# Side-chain changes in a nanobody against a DUF1064 domain-containing protein

The site on this alphaproteobacterial DUF1064 domain-containing protein poses a mixed chemical problem. Nonpolar side chains lie among charged ones and exposed backbone groups, so a binder must cover greasy patches without stranding polar atoms. All structures and binding outcomes here are predictions drawn from modeled interfaces, not measurements.

Target: MAGDKRRVRGTKKTAVGGITFDSKREAERWGQLKFLEQGGEIRNLQRQVPVGLVGWGGPILTPTGRPMKAVIDFVYEDKRLNWATVYEDAKGHETDVSKMKRAILSAQGIEVVLS

Starting nanobody: EVQLQASGGGLVQAGGSLRLSCAASGRTSSAVIMAWFRQAPGKEREFVTAINLGGFVLSYTDSVKGRFTISRDNAKNTVYLEMNSLKPEDTAVYYCATAPKVPIRLLVKLEAYDYWGQGTQVTVSS

Predicted starting complex, target first:
């Protein structure tokens, strides 16, 4: 149900296979990853995956006590990496908050790949 | 400088279970990625599994997937390897290793790890 011609005019939302994406780059990368999954080069492909942020004292919490999370565009296992889990964001442009969250993930041992 | 001490090895019959521990001391804030490797007699040391600071498992080598579980207790600076359904092929010295940062493409490479324990022997009899 696209129903709206504005889908062709570069809105920030892009629909592919019944999924609405935040950008054309994210939608394009999803298609590439789905192709790799169908070909058996990656597995367990997921999108928009919340990952908890942790420090040495345990989970990092919001002021209201809820676990603070980073939402990762794509998470999958990669055959070329002995099926290690890859955390990937489709775009390198980041807000200050997004950069801070990625730095926290790096400090806890998750290096987010930017594509 | 991080010092690692692996323990919990022993002799067990095929199908049995063991739980290995690896305690970190010294500059434990550098022990962000914790990994287990193993070396069978006459073979190269090989990657088994790794875990990050948040308790997320980064990989299991295929031969142990579904049988081994890695976990960590950051309050004790200790990583564990729970080994179930053990096979004679699992016989090896098990080493723990750590580094503050491991690029994902180097996860299974010995060179990516800065500190190593002495190892603990696991022997699985048929």
């Amino acid at each position: 149900m696209a129903g709206d011609k504005r889908r062709v005019r570069g809105t920030k939302k892009t629909a592919v296979g019944g999924i609405t994406f935040d950008s054309k780059r994210e939608a394009e990368r999803w298609g590439q990853l789905k192709f790799l999954e169908q070909g058996g080069e990656i597995r367990n492909l997921q999108r928009q995956v919340p990952v908890g942020l942790v420090g040495w004292g345990g989970p990092i919490l919001t002021p209201t006590g809820r676990p603070m999370k980073a939402v990762i565009d794509f998470v999958y296992e990669d055959k070329r990496l002995n099926w290690a889990t890859v955390y990937e964001d489709a775009k390198g442009h980041e807000t200050d908050v997004s950069k801070m969250k990625r730095a926290i993930l790096s400090a806890q041992g998750i290096e987010v790949v930017l594509s | 400088e991080v010092q690692l001490q692996a323990s919990g090895g022993g002799l067990v019959q095929a199908g049995g279970s063991l739980r290995l521990s690896c305690a970190a001391s010294g500059r434990t804030s550098s022990a962000v990625i914790m990994a287990w490797f193993r070396q069978a007699p006459g073979k190269e040391r090989e990657f088994v599994t790794a875990i990050n600071l948040g308790g997320f498992v980064l990989s299991y080598t295929d031969s142990v997937k579904g049988r081994f579980t890695i976990s960590r207790d950051n309050a004790k600076n200790t990583v564990y390897l729970e080994m179930n359904s053990l096979k004679p092929e699992d016989t090896a010295v098990y080493y723990c290793a750590t580094a503050p940062k491991v690029p994902i493409r180097l996860l299974v490479k010995l060179e990516a790890y800065d500190y190593w324990g002495q190892g603990t022997q696991v022997t699985v009899s048929s």

Residues are numbered sequentially along each chain, not by an antibody scheme. Each design changes the binder and is compared with the baseline, the best design up to that point.

## Design 1: L53N and F56I

In binder CDR2, Leu53 rests against target Trp56 and Gln108, sharing a backbone hydrogen bond with the latter, while Phe56 meets target Val51 and Ile110. The variant shows reduced predicted binding and has no reliable placement. Losing leucine's nonpolar surface may contribute, but either change could be responsible.

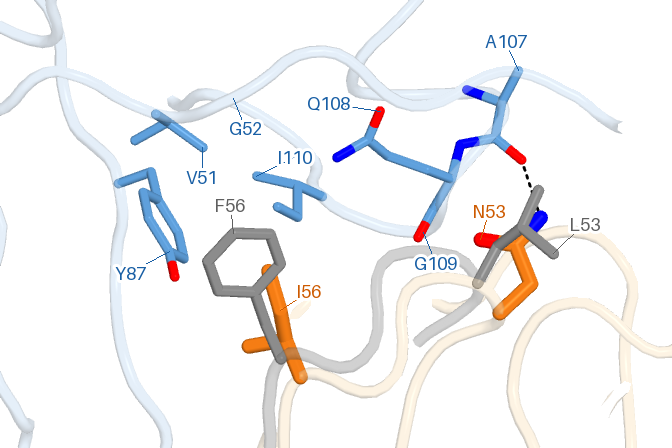
L53N and F56I near target Val51, Gln108 and Ile110, with old side chains gray, new ones orange and target residues blue. Only one of the repeated predictions is pictured each time, with dashes for its possible hydrogen bonds; some don't hold up in repeat predictions, and the text doesn't count them.

## Design 2: K101L and I104F

In binder CDR3, Lys101 forms a salt bridge with target Glu111, and Ile104 contacts target Leu81, Ala84 and Val86. The predicted effect is unfavorable, and the pose is uncertain. Leucine cannot keep the charge pair, and phenylalanine may crowd the patch.

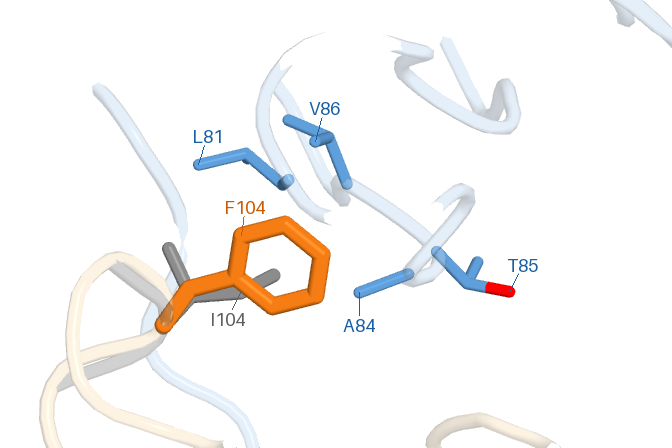
I104F laid onto the baseline pose, near target Leu81, Ala84 and Val86.

## Design 3: A31G and L107Y

Binder Ala31 (CDR1) grazes target Trp56, and binder Leu107 (CDR3) grazes target Ala84. The computed verdict is beneficial, and both changes enter the baseline. Gly31 remains marginal, whereas Tyr107 lies against Ala84 and hydrogen-bonds to the target backbone at Leu81, Asn82 and Ala84. Tyrosine's ring and hydroxyl plausibly suit this loop edge, although neither change is tested alone.

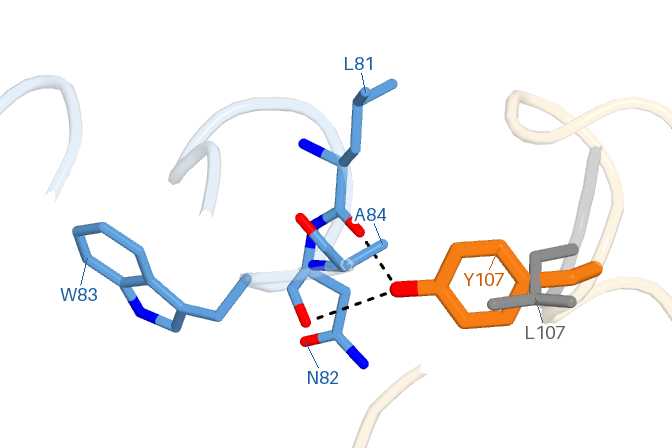
L107Y beside target Leu81, Asn82 and Ala84.

## Design 4: F56L and S59D

Binder Phe56 covers target Val51 and Ile110, while binder Ser59, also in CDR2, touches target Ala84 and hydrogen-bonds to the backbone of target Asn82. Predicted engagement wanes sharply, leaving no dependable pose. Aspartate may sit poorly near backbone carbonyls, but its effect cannot be separated from leucine's.

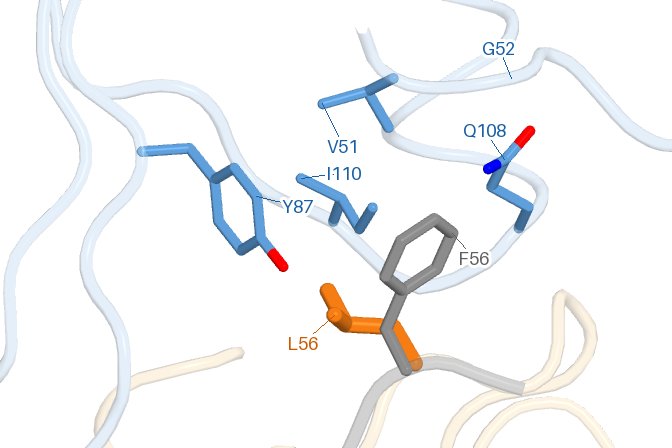
F56L laid onto the baseline pose, near target Val51, Tyr87 and Ile110.

## Design 5: V32I

Binder Val32 in CDR1 sits against target Gln108. Isoleucine makes for a much worse predicted binder, with no trustworthy placement. The contacts do not explain so large a response to one added carbon.

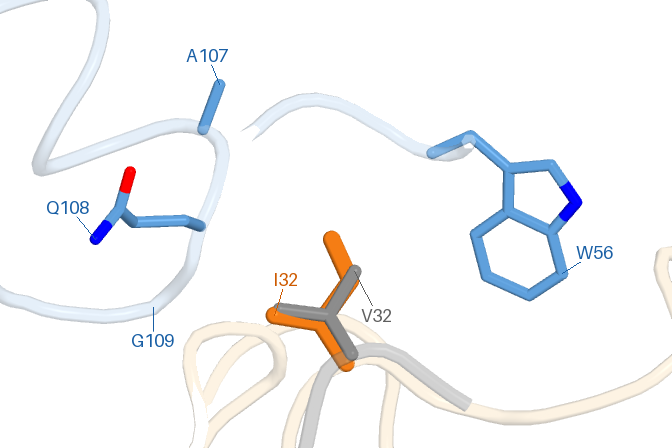
V32I near target Trp56 and Gln108.

## Design 6: N52D

Binder Asn52 in CDR2 lies against target Gly109. With aspartate present, the predicted hold loosens greatly and the pose is unresolved. A negative charge may be hard to accommodate in this baseline's arrangement.

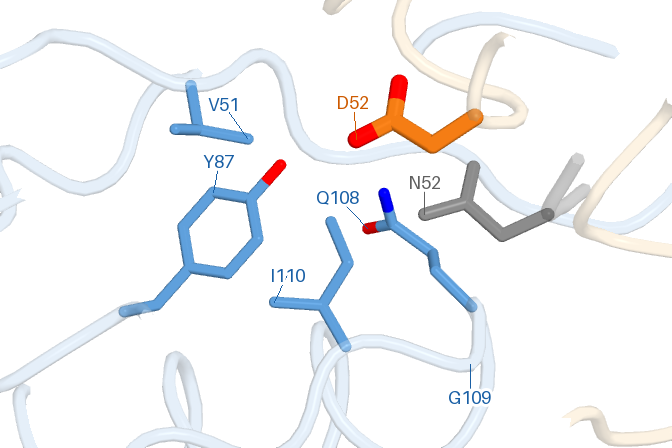
N52D near target Gln108, Gly109 and Ile110.

## Design 7: F56N

Binder Phe56 leans on target Val51 and Ile110. The F56N variant shows greatly improved predicted binding and becomes the baseline. Asn56 only brushes target Tyr87, Gln108 and Ile110, so new contacts do not explain the gain. A compact polar residue may let CDR2 settle more comfortably.

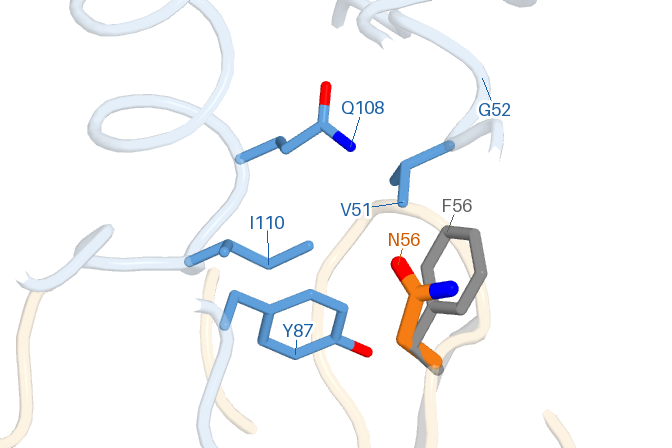
F56N among target Val51, Tyr87, Gln108 and Ile110.

## Design 8: V32I and N52D

Binder Val32 and Asn52 contact target Gln108 and Gly109, respectively. The predicted effect on the Asn56 baseline is unfavorable. Both contacts survive, binder Asp52 and Asn56 rest on target Ile110, binder Ser59 meets target Ala84, and framework Asp62 hydrogen-bonds to target Trp83. However, binder Tyr107 loses its bonds to the target's Leu81 and Asn82 backbone, which may outweigh these additions.

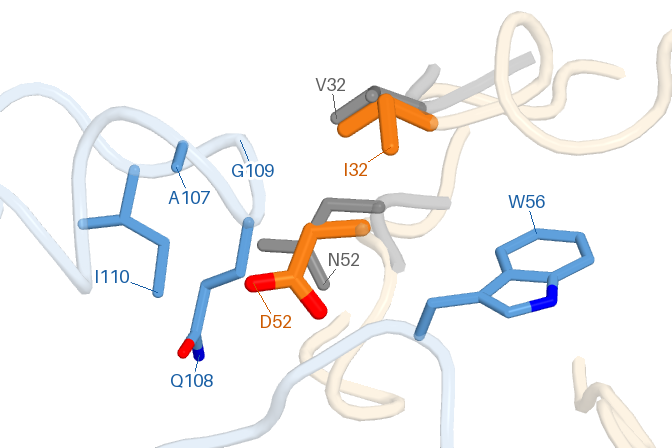
V32I and N52D near target Gln108, Gly109 and Ile110.

## Design 9: I33F and N52E

Binder Ile33 (CDR1) skims target Gly109, against which binder Asn52 rests. The computed verdict is strongly detrimental, and no credible pose emerges. Enlarging both side chains may obstruct the close approach that glycine allows.

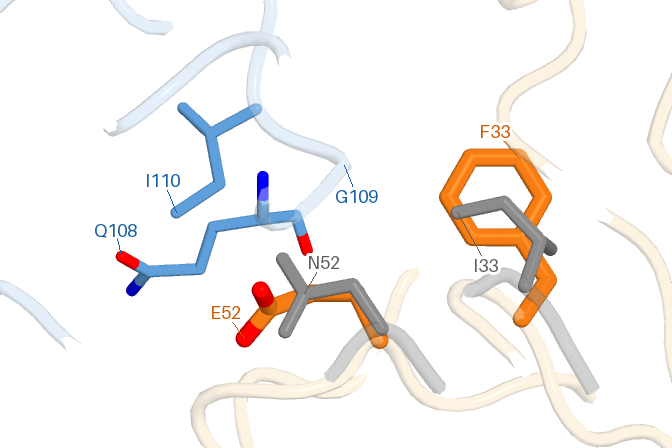
I33F and N52E near target Gln108, Gly109 and Ile110.

## Design 10: I104L

Binder Ile104 now contacts target Leu81 and Ala84. Predicted engagement persists essentially unchanged, and isoleucine stays. Leu104 keeps only the Leu81 contact, suggesting that this patch tolerates either aliphatic shape.

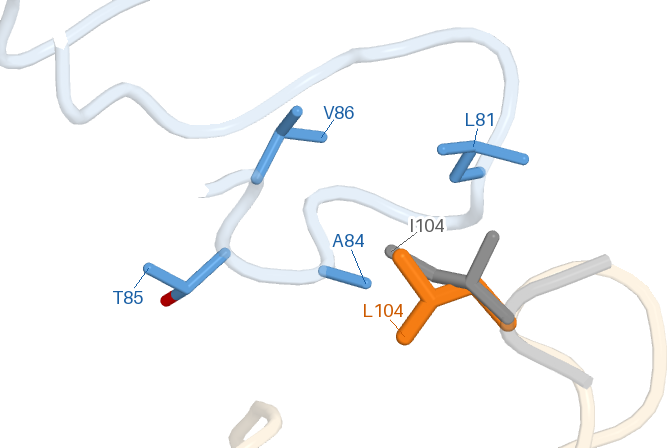
I104L near target Leu81, Ala84 and Val86.

## Design 11: V32A and L53V

Binder Val32 and Leu53 both meet target Gln108, and Leu53 also reaches target Trp56. The pair makes for a far worse predicted binder, without a reliable pose. Shortening both side chains probably leaves this surface poorly covered.

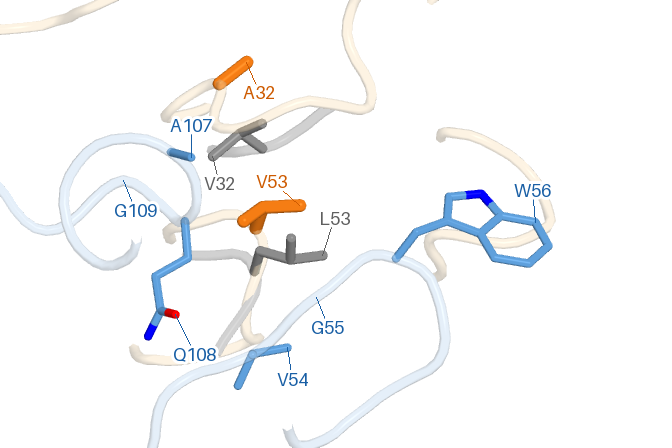
V32A and L53V near target Trp56 and Gln108.

## Design 12: N52D

Binder Asn52 still touches target Gly109, now in the Asn56 baseline. With aspartate alone, the predicted hold stays about the same, and asparagine is retained. Asp52 contacts target Gly109 and Ile110. The contrast with design 6 suggests that tolerance of this charge depends on binder position 56.

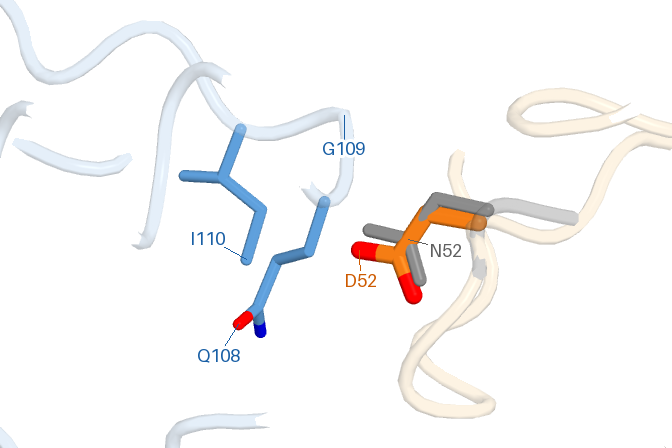
N52D beside target Gly109 and Ile110.

## Design 13: G31Y and L53F

Binder Gly31 lightly touches target Trp56, while binder Leu53 lies against it and Gln108. The variant shows greatly reduced predicted binding. Phe53 keeps those contacts and the backbone bond, adding target Val54 and Gly55, while Tyr31 finds no stable partner. Binder Asn56 also gains contact with target Ile110, and binder Lys101 hydrogen-bonds to target Ser106. These broader contacts do not explain the loss.

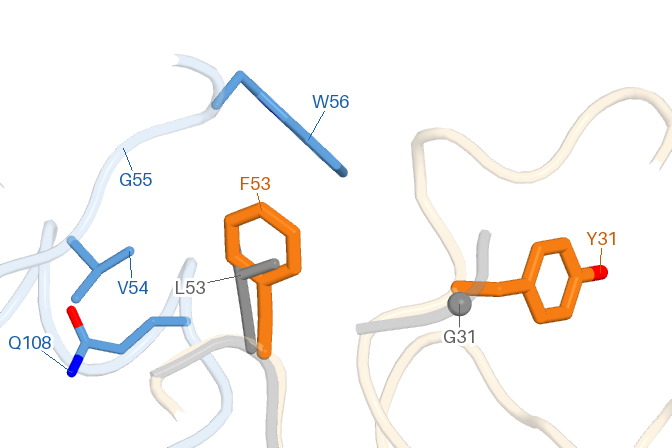
G31Y and L53F near target Val54, Gly55, Trp56 and Gln108.

## Design 14: L58M and S59G

In binder CDR2, Leu58 pairs backbone to backbone with target Thr85, and Ser59 hydrogen-bonds to the backbone of target Asn82. The predicted effect is favorable, and both changes join the baseline. Met58 keeps the pairing, Gly59 merely grazes target Trp83, and binder Val57 gains a backbone hydrogen bond to Thr85. Binder Tyr107 loses its bond to target Leu81 but settles against Asn82. Together, the changes may align CDR2 better with the target strand.

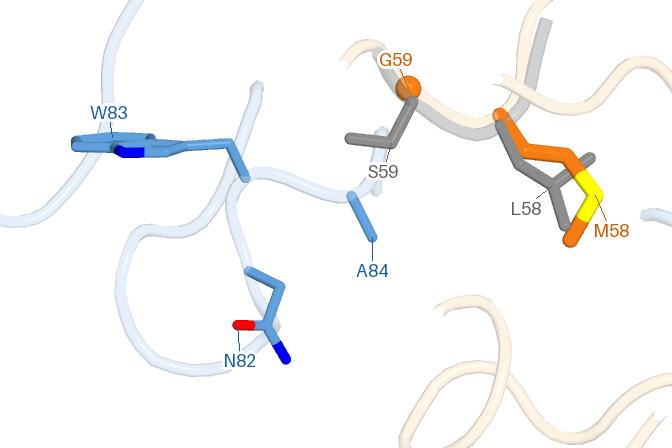
L58M and S59G near target Asn82, Trp83 and Ala84.

## Design 15: V32I

Binder Val32 now contacts both Trp56 and Gln108 of the target. The computed verdict is inconsequential, so valine stays. Ile32 keeps both contacts, and its earlier penalty appears to depend on the surrounding binder sequence.

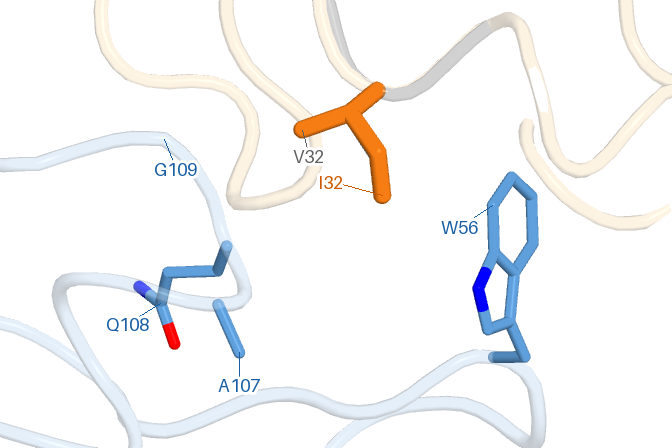
V32I beside target Trp56 and Gln108.

## Design 16: N56K

Binder Asn56 lies at the fringe of target Val51, Tyr87, Gln108 and Ile110. Predicted engagement wanes steeply, and the placement becomes uncertain. A long, charged side chain probably fits poorly among these uncharged neighbors.

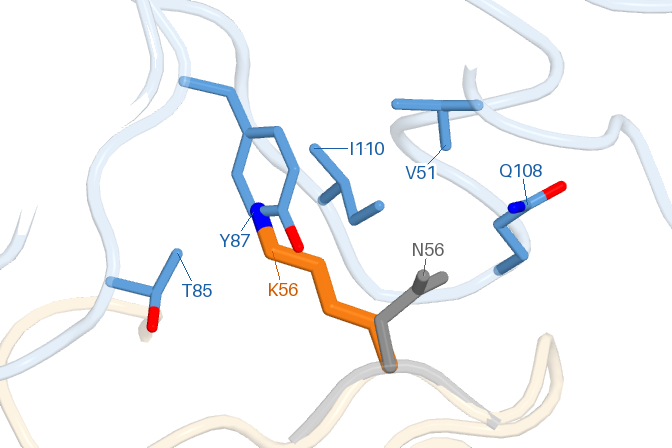
N56K laid onto the baseline pose, near target Val51, Tyr87 and Ile110.

## Design 17: G54S

Binder Gly54 in CDR2 makes faint contact with target Val54 and Gln108. Serine makes for a worse predicted binder, although it presses more closely on both. The loop may need glycine's backbone freedom or lack of bulk.

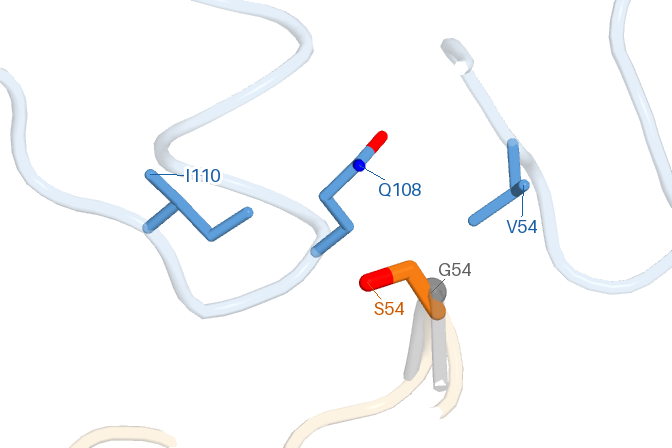
G54S near target Val54 and Gln108.

## What the target wants from a binder

Design 14 is the best overall, carrying A31G, F56N, L58M, S59G and L107Y. Its modeled interface is confident, and its predicted binding far exceeds that of the starting nanobody.

Final sequence: EVQLQASGGGLVQAGGSLRLSCAASGRTSSGVIMAWFRQAPGKEREFVTAINLGGNVMGYTDSVKGRFTISRDNAKNTVYLEMNSLKPEDTAVYYCATAPKVPIRLYVKLEAYDYWGQGTQVTVSS

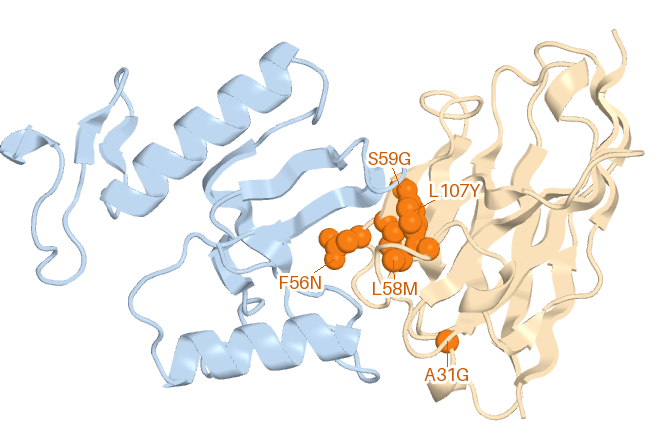
The final complex, with the target pale blue, the binder pale orange and side chains that differ from the start as orange spheres.

Around target Trp56, Gln108 and Gly109, the predictions favor medium aliphatic side chains at binder positions 32 and 53, a short asparagine at 52 and glycine at 54. At 56 they favor compact, neutral asparagine, the only change that alone gives a large predicted gain.

Binder Val57 and Met58 meet target Thr85 through backbone hydrogen bonds, with glycine following at 59. Across the target's Leu81 to Ala84 stretch, the favored design places isoleucine at 104 (leucine is tolerated), a hydrogen-bonding tyrosine at 107 and valine at 108. It also pairs binder Lys101 with target Glu111, and binder Asp62 with target Arg43.

The predictions argue against lysine at 56 and serine at 54, and against shrinking 32 and 53 together, enlarging 33 and 52 together, or placing aromatics at both 31 and 53. Isoleucine at 32 and aspartate at 52 are neutral at best. Overall, they favor backbone pairing and modest side chains in CDR2 over simply adding contact surface.